User: The target is a four helix bundle protein from Saprospirales: MNPDSIERLKNRFKIWAVETIKFARNLPRDEEYMILRKQMIRSASGGAANYRAACRSKSDRDFINKLKIVEEEIDETMFWIEMIDMLRDEERYKNESVYREANELLSITIASIITTRKRLARLPS

The starting binder is a nanobody: EVQLVESGGGLVQAGGSLRLSCAASGSISSSRFVGWYRQAPGKQRVVVASILDDGSIIYSNSVKGRFTISRDNAKNTVYLQMNSLKPEDTAVYYCWLRLRGLGSYWGQGTQVTVSS

A model of the two together, with the target as the first chain:
């Protein structure tokens, strides 16, 4: 990935994390929603921070390991958003912009892992 | 790979009780969360109860006060005690866990049927 694309994607992760925090702030104040709010902020912030850390990797193996953490944080954030719907007995998560963006970032992260693994598999051991 | 096997489902009269168990083939002590989902016919899979890695417990509003989730890390087992069962609780119940760095796992499910 070229330097401009990396910088754009780092910013995209930050924006997504901020929008997820804003989404979490608007949840009801009931105990179960306060638990979900805390979890979403942790996983979204962790996803953005770990992507930034992955961009500093010095090896393809280190990059893959860090991107696996990013993948997990994004997927977990999506899980928490789905759980809100399950608590409300609704199906709104597909319409939430933060959920759609998470799904796109997840796809990009998985594609990056696959591409890096293919590059690593072609190198002499 | 962790395998999850649910047990304890069955047919029960409304007002009755069941205890579901979920046996894991590996340690659950490092889990990010463990929990139970259910899926009624023609409906999406919904969360029933979860235990998070910080000890927080979440219940859906429909089961709060009636169901209790617990776990026994020494036995690698997650439980769901279901009391005051209603026909609306009829579903296939799935155990789910997420292990740090290894992803998510869930079982094949156990049927719970509550007759009126």
């Amino acid at each position: 990935m070229n330097p401009d694309s990396i910088e754009r994607l780092k910013n995209r992760f930050k924006i997504w994390a901020v929008e997820t925090i804003k989404f979490a702030r608007n949840l009801p104040r009931d105990e179960e929603y306060m638990i979900l709010r805390k979890q979403m902020i942790r996983s979204a912030s962790g996803g953005a921070a770990n992507y930034r850390a992955a961009c500093r990797s010095k090896s393809d193996r280190d990059f893959i390991n860090k991107l696996k953490i990013v993948e997990e944080e994004i997927d977990e954030t999506m899980f928490w958003i789905e759980m809100i719907d399950m608590l409300r007995d609704e199906e709104r998560y597909k319409n939430e912009s933060v959920y759609r963006e998470a799904n796109e970032l997840l796809s990009i992260t998985i594609a990056s892992i696959i591409t890096t693994r293919k590059r690593l598999a072609r190198l002499p051991s | 790979e962790v395998q999850l096997v649910e047990s304890g489902g069955g047919l029960v009269q409304a007002g009755g009780s069941l205890r579901l168990s979920c046996a894991a083939s590996g340690s659950i002590s490092s889990s990010r969360f463990v929990g139970w989902y259910r899926q009624a016919p023609g409906k999406q899979r919904v969360v029933v109860a979860s235990i998070l890695d910080d000890g927080s417990i979440i219940y859906s509003n429909s089961v709060k006060g009636r169901f209790t989730i617990s776990r026994d890390n020494a036995k690698n087992t997650v439980y769901l005690q279901m009391n005051s069962l209603k026909p609306e609780d009829t579903a296939v119940y799935y155990c789910w866990l997420r292990l740090r760095g290894l992803g998510s796992y869930w079982g094949q499910g156990t049927q719970v049927t509550v007759s009126s």

Where do they meet?

Advisor: On a mostly helical face of the target, where a hydrophobic patch of Ile35, Leu36, Phe79, Trp80, Met83, Met86 and Leu87 lies beside acidic Glu72, Asp75 and Glu76, with Gln39 and Arg42 nearby. Numbering is sequential along each chain, not an antibody scheme. All structures and binding effects here are computed estimates, untested by experiment.

User: Does changing the binder's arginine 98 to asparagine reduce its affinity?

Advisor: Yes, predicted affinity decreases. Arg98, in CDR3, forms salt bridges with the target's Glu72 and Asp75. With asparagine, the model finds no reliable binding position, perhaps because the short side chain cannot reach across. The starting design remains the current lead.

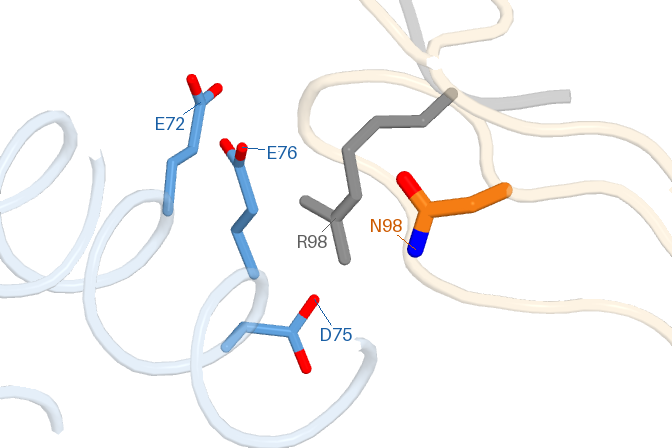
Arginine 98 to asparagine near target Glu72, Asp75 and Glu76, with the old side chain gray, the new one orange and target residues blue. Dashes in these pictures mark polar contacts in a single prediction; the discussion ignores those that don't recur across predictions.

User: Do arginine 32 to isoleucine and arginine 98 to tyrosine push affinity up or down?

Advisor: Up, in the prediction, making this the current lead. In CDR1, Ile32 gives up a salt bridge to target Glu76 but escapes the like charge of Arg42, and rests against Glu76 and Trp80. Tyr98 trades its salt bridges for hydrogen bonds to target Asp75 and the Glu76 backbone, while its ring meets Phe79. Either replacement could be responsible.

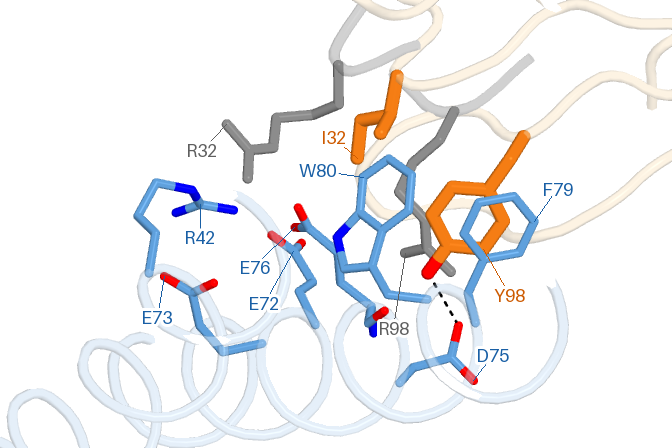
Arginine 32 to isoleucine and arginine 98 to tyrosine, with target Asp75, Glu76, Phe79 and Trp80.

User: Could isoleucine 32 to lysine boost binding?

Advisor: Yes, a boost is predicted, and the lysine is carried forward. Where isoleucine only offers packing, Lys32 restores the salt bridge to target Glu76 and hydrogen bonds to Gln39. These polar contacts apparently outweigh having a positive charge near Arg42 again.

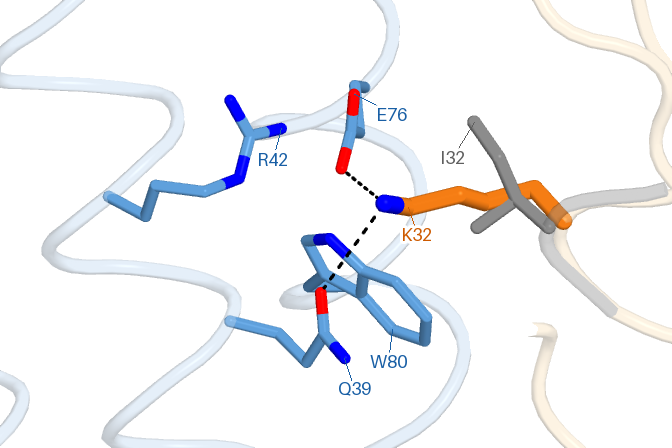
Isoleucine 32 to lysine, with target Gln39, Arg42, Glu76 and Trp80.

User: Any benefit from serine 31 to alanine, phenylalanine 33 to valine and leucine 99 to phenylalanine?

Advisor: Yes, a predicted benefit, and all three enter the current lead. In CDR1, Phe33 lies against target Phe79 and Met83, whereas the smaller Val33 meets Phe79 and Trp80. Binder positions 31 and 99 make no lasting contact before or after. Elsewhere, binder Asp54 gains a hydrogen bond to Gln39, and Trp96 leaves Phe79 and Met86. The interface may settle better around valine, but no replacement is isolated.

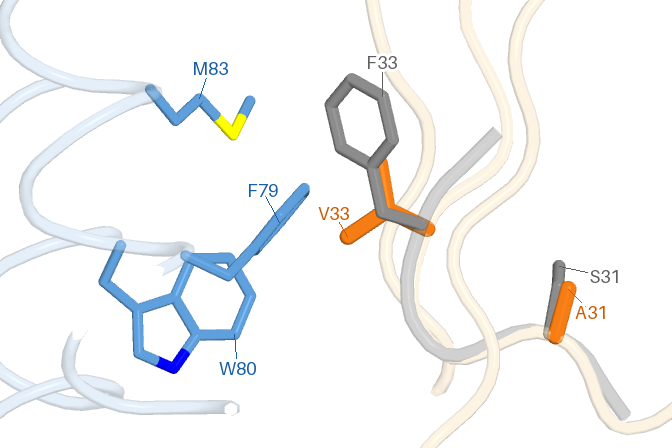
Phenylalanine 33 to valine and serine 31 to alanine, with target Phe79, Trp80 and Met83.

User: How does isoleucine 57 to leucine rank against the current lead?

Advisor: About level in predicted binding, so it is not kept. Either side chain at this CDR2 position only grazes target Ile35, which probably leaves little to gain or lose.

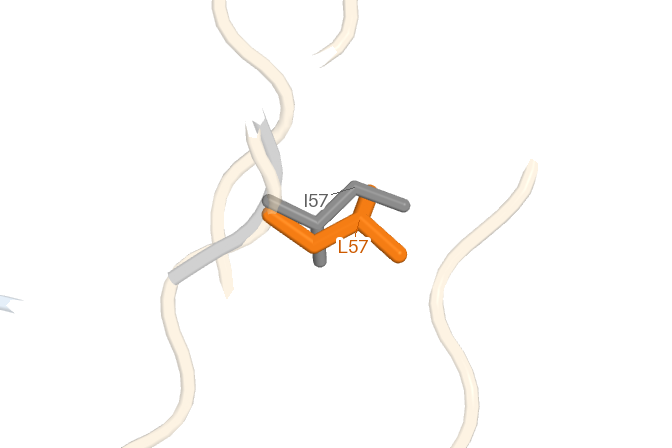
Isoleucine 57 to leucine, with no target residue near enough to draw.

User: Would valine 33 to leucine, isoleucine 57 to leucine and serine 104 to threonine strengthen the grip?

Advisor: No, predicted binding stays roughly where it is, and the current lead stands. Leu33 keeps target Phe79 and Trp80 and also reaches Met83, while binder positions 57 and 104 stay peripheral. The added hydrophobic contact brings no evident reward.

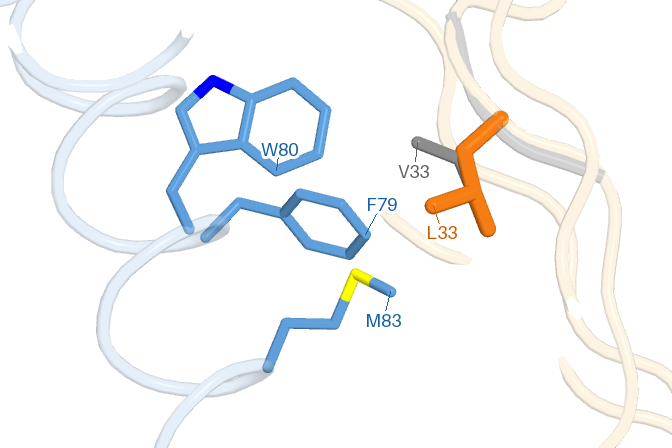
Valine 33 to leucine, with target Phe79, Trp80 and Met83.

User: Do leucine 52 to alanine, isoleucine 58 to valine and glycine 101 to tyrosine reduce affinity?

Advisor: Yes, predicted affinity falls sharply, with no dependable placement of the binder. In the current lead's CDR2, Leu52 covers target Gln39 and Trp80, and Ile58 covers Glu32, Ile35, Leu36 and Leu87. Shrinking both probably leaves gaps, though a bulky ring replacing Gly101, at the edge of target Glu72, could also interfere.

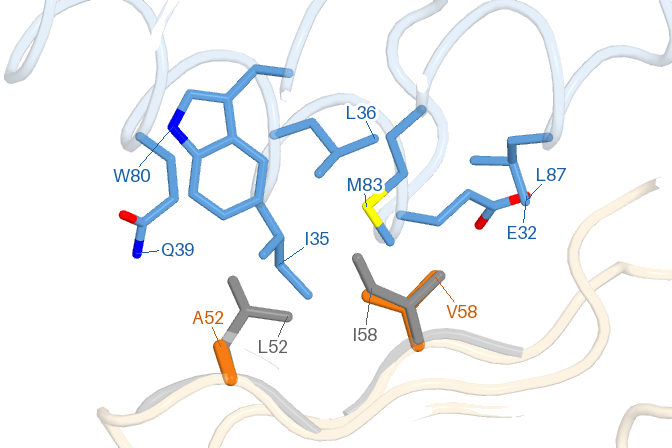
Leucine 52 to alanine and isoleucine 58 to valine, laid onto the earlier design's pose, with target Ile35, Leu36, Gln39, Trp80 and Leu87.

User: What is your view of lysine 32 to arginine, serine 50 to glycine and leucine 52 to phenylalanine: up or down?

Advisor: Far down, by prediction. Arg32 reproduces lysine's contacts, and Gly50 loses a faint touch on target Met83. Phe52 adds Ile35, Leu36 and Met83 to leucine's partners, while binder Ile58 loses Leu36. The ring may crowd its neighbor, but the contacts do not clearly explain so large a drop.

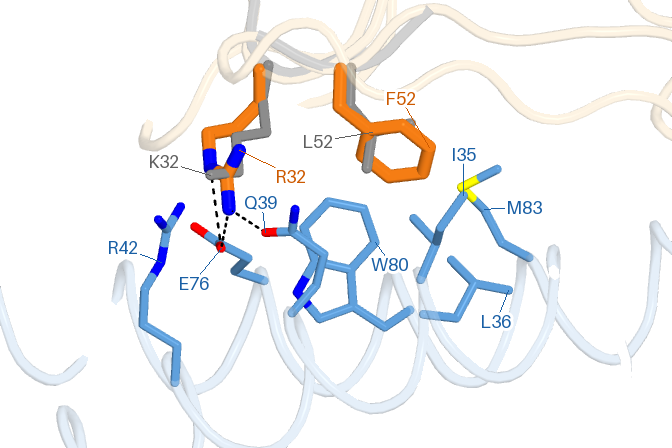
Lysine 32 to arginine and leucine 52 to phenylalanine, with target Ile35, Leu36, Gln39, Glu76, Trp80 and Met83.

User: Could tyrosine 59 to glutamate improve binding?

Advisor: No, predicted binding stays level, so tyrosine remains. This CDR2 residue only skims target Glu32, and glutamate skims Leu87 too. Binder Asp54 loses its hydrogen bond to Gln39 and Trp96 regains Phe79, with little net effect.

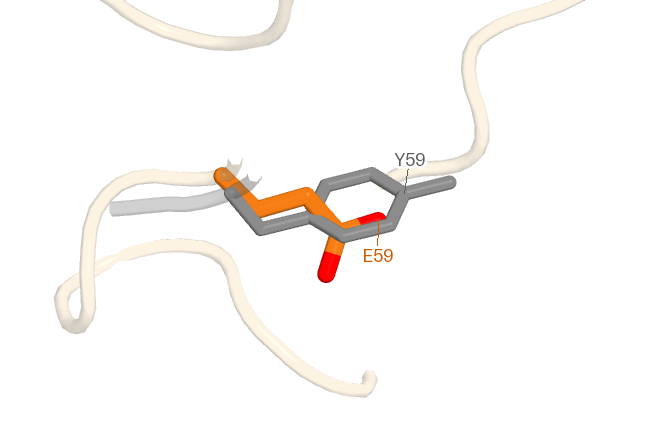
Tyrosine 59 to glutamate, with no target residue near enough to draw.

User: Any benefit from serine 50 to methionine, aspartate 54 to histidine and isoleucine 58 to valine?

Advisor: None, together they are a predicted liability. Met50 reaches target Leu36, but the shorter Val58 lets go of it, and His54 loses aspartate's hydrogen bond to Gln39. The losses plausibly outweigh the gain, though their shares are unknown.

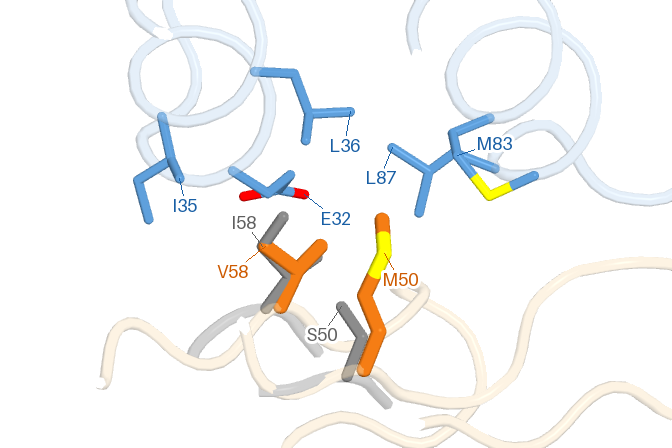
Serine 50 to methionine and isoleucine 58 to valine, with target Glu32, Ile35, Leu36, Met83 and Leu87.

User: Where does a design with valine 33 to tyrosine, isoleucine 57 to leucine and tyrosine 98 to serine rank?

Advisor: Far below the current lead in predicted binding, without a trustworthy docking arrangement. Serine is probably too short to span target Asp75, Glu76 and Phe79 as Tyr98 does, and Tyr33 may crowd Phe79 and Trp80. Leu57 is an unlikely cause, being neutral alone.

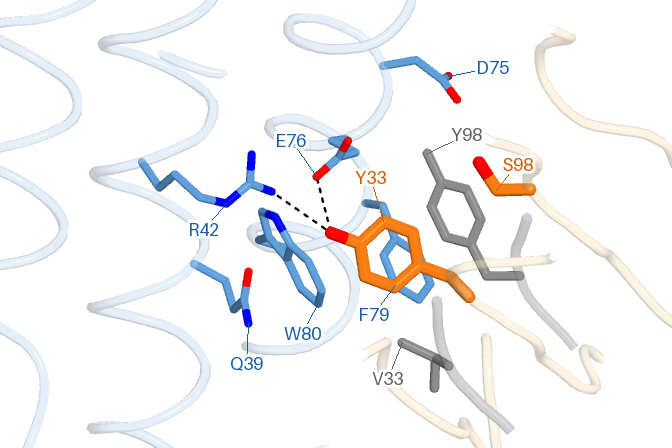
Valine 33 to tyrosine and tyrosine 98 to serine, with target Asp75, Glu76, Phe79 and Trp80.

User: Would tyrosine 98 to isoleucine and glycine 101 to arginine tighten the grip?

Advisor: No, the predicted grip is much weaker, and the binder's placement becomes uncertain. Isoleucine lacks the hydroxyl that bonds to the target's acidic patch. Arginine might seem suited to nearby Glu72, but replacing glycine could constrain CDR3.

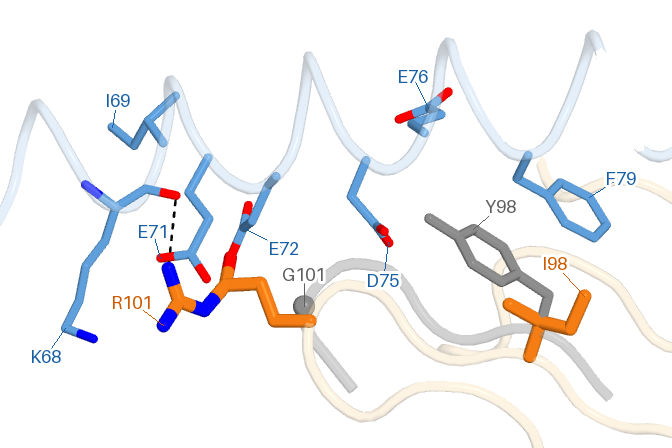
Tyrosine 98 to isoleucine and glycine 101 to arginine, with target Glu72, Asp75, Glu76 and Phe79.

User: Do lysine 32 to arginine, tyrosine 98 to leucine and serine 104 to glycine lower affinity?

Advisor: Yes, predicted affinity drops steeply, and no convincing complex emerges. Leucine cannot make Tyr98's hydrogen bonds, a likely cause. However, Arg32 appears in another much weaker design, and Gly104, replacing a serine that brushes target Phe79, could loosen the loop.

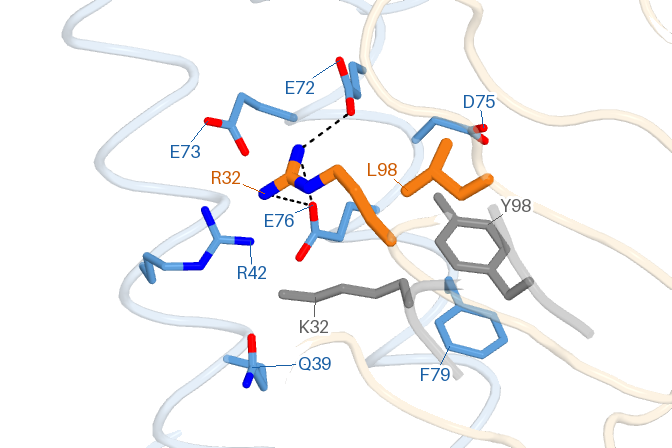
Lysine 32 to arginine and tyrosine 98 to leucine, with target Gln39, Asp75, Glu76 and Phe79.

User: Which way do valine 33 to leucine, isoleucine 57 to leucine and phenylalanine 99 to arginine move affinity?

Advisor: Neither way, the prediction suggests, so the current lead holds. Leu33 again adds target Met83, and Leu57 stays marginal. Binder position 99 makes no lasting contact as either residue, which may explain why such different chemistry is tolerated.

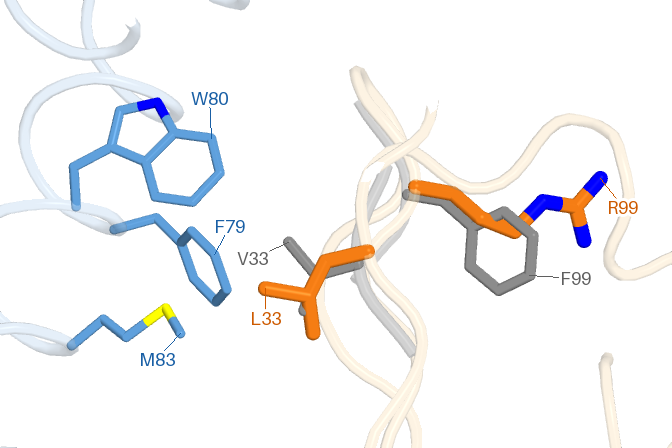
Valine 33 to leucine and phenylalanine 99 to arginine, with target Phe79, Trp80 and Met83.

User: Could tyrosine 98 to methionine and arginine 100 to lysine boost binding?

Advisor: No, a large reduction is predicted. Lys100 preserves arginine's salt bridges to target Glu73 and Glu76. Met98 still touches Phe79 but loses the hydrogen bonds to Asp75 and the Glu76 backbone, making it the likelier cause, though it is not isolated.

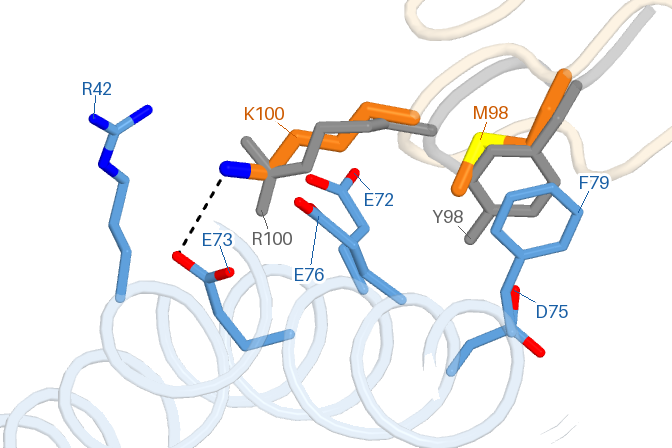
Tyrosine 98 to methionine and arginine 100 to lysine, with target Glu73, Asp75, Glu76 and Phe79.

User: Which design is best overall?

Advisor: The one carrying Ala31, Lys32, Val33, Tyr98 and Phe99, predicted to bind far better than the start, with a confidently modeled interface: EVQLVESGGGLVQAGGSLRLSCAASGSISSAKVVGWYRQAPGKQRVVVASILDDGSIIYSNSVKGRFTISRDNAKNTVYLQMNSLKPEDTAVYYCWLYFRGLGSYWGQGTQVTVSS

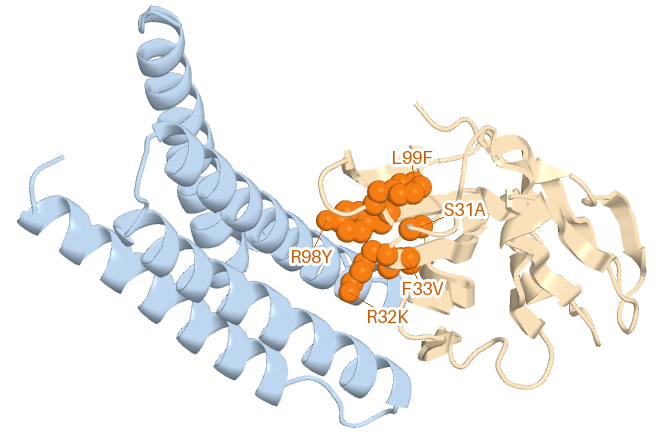
The whole final complex, target pale blue and binder pale orange, with side chains that differ from the start as orange spheres.

User: What does this target want from a binder?

Advisor: The predictions favor polar anchors beside a well-fitted hydrophobic patch. At binder position 98, they favor tyrosine, which hydrogen bonds to target Asp75 and the Glu76 backbone while covering Phe79. Lys32 links target Gln39 and Glu76, and Arg100 pairs with Glu73 and Glu76.

For the hydrophobic patch, they favor medium aliphatic side chains on the binder: valine or leucine at 33, leucine at 52 and isoleucine at 58. Framework Tyr37 and Val47 extend the contact over target Met86, while binder positions 57, 59 and 99 appear tolerant.

They disfavor replacing Tyr98, resizing Leu52, shortening Ile58 or enlarging Gly101, although these warnings rest on combined replacements. Extra contacts alone do not guarantee better predicted binding.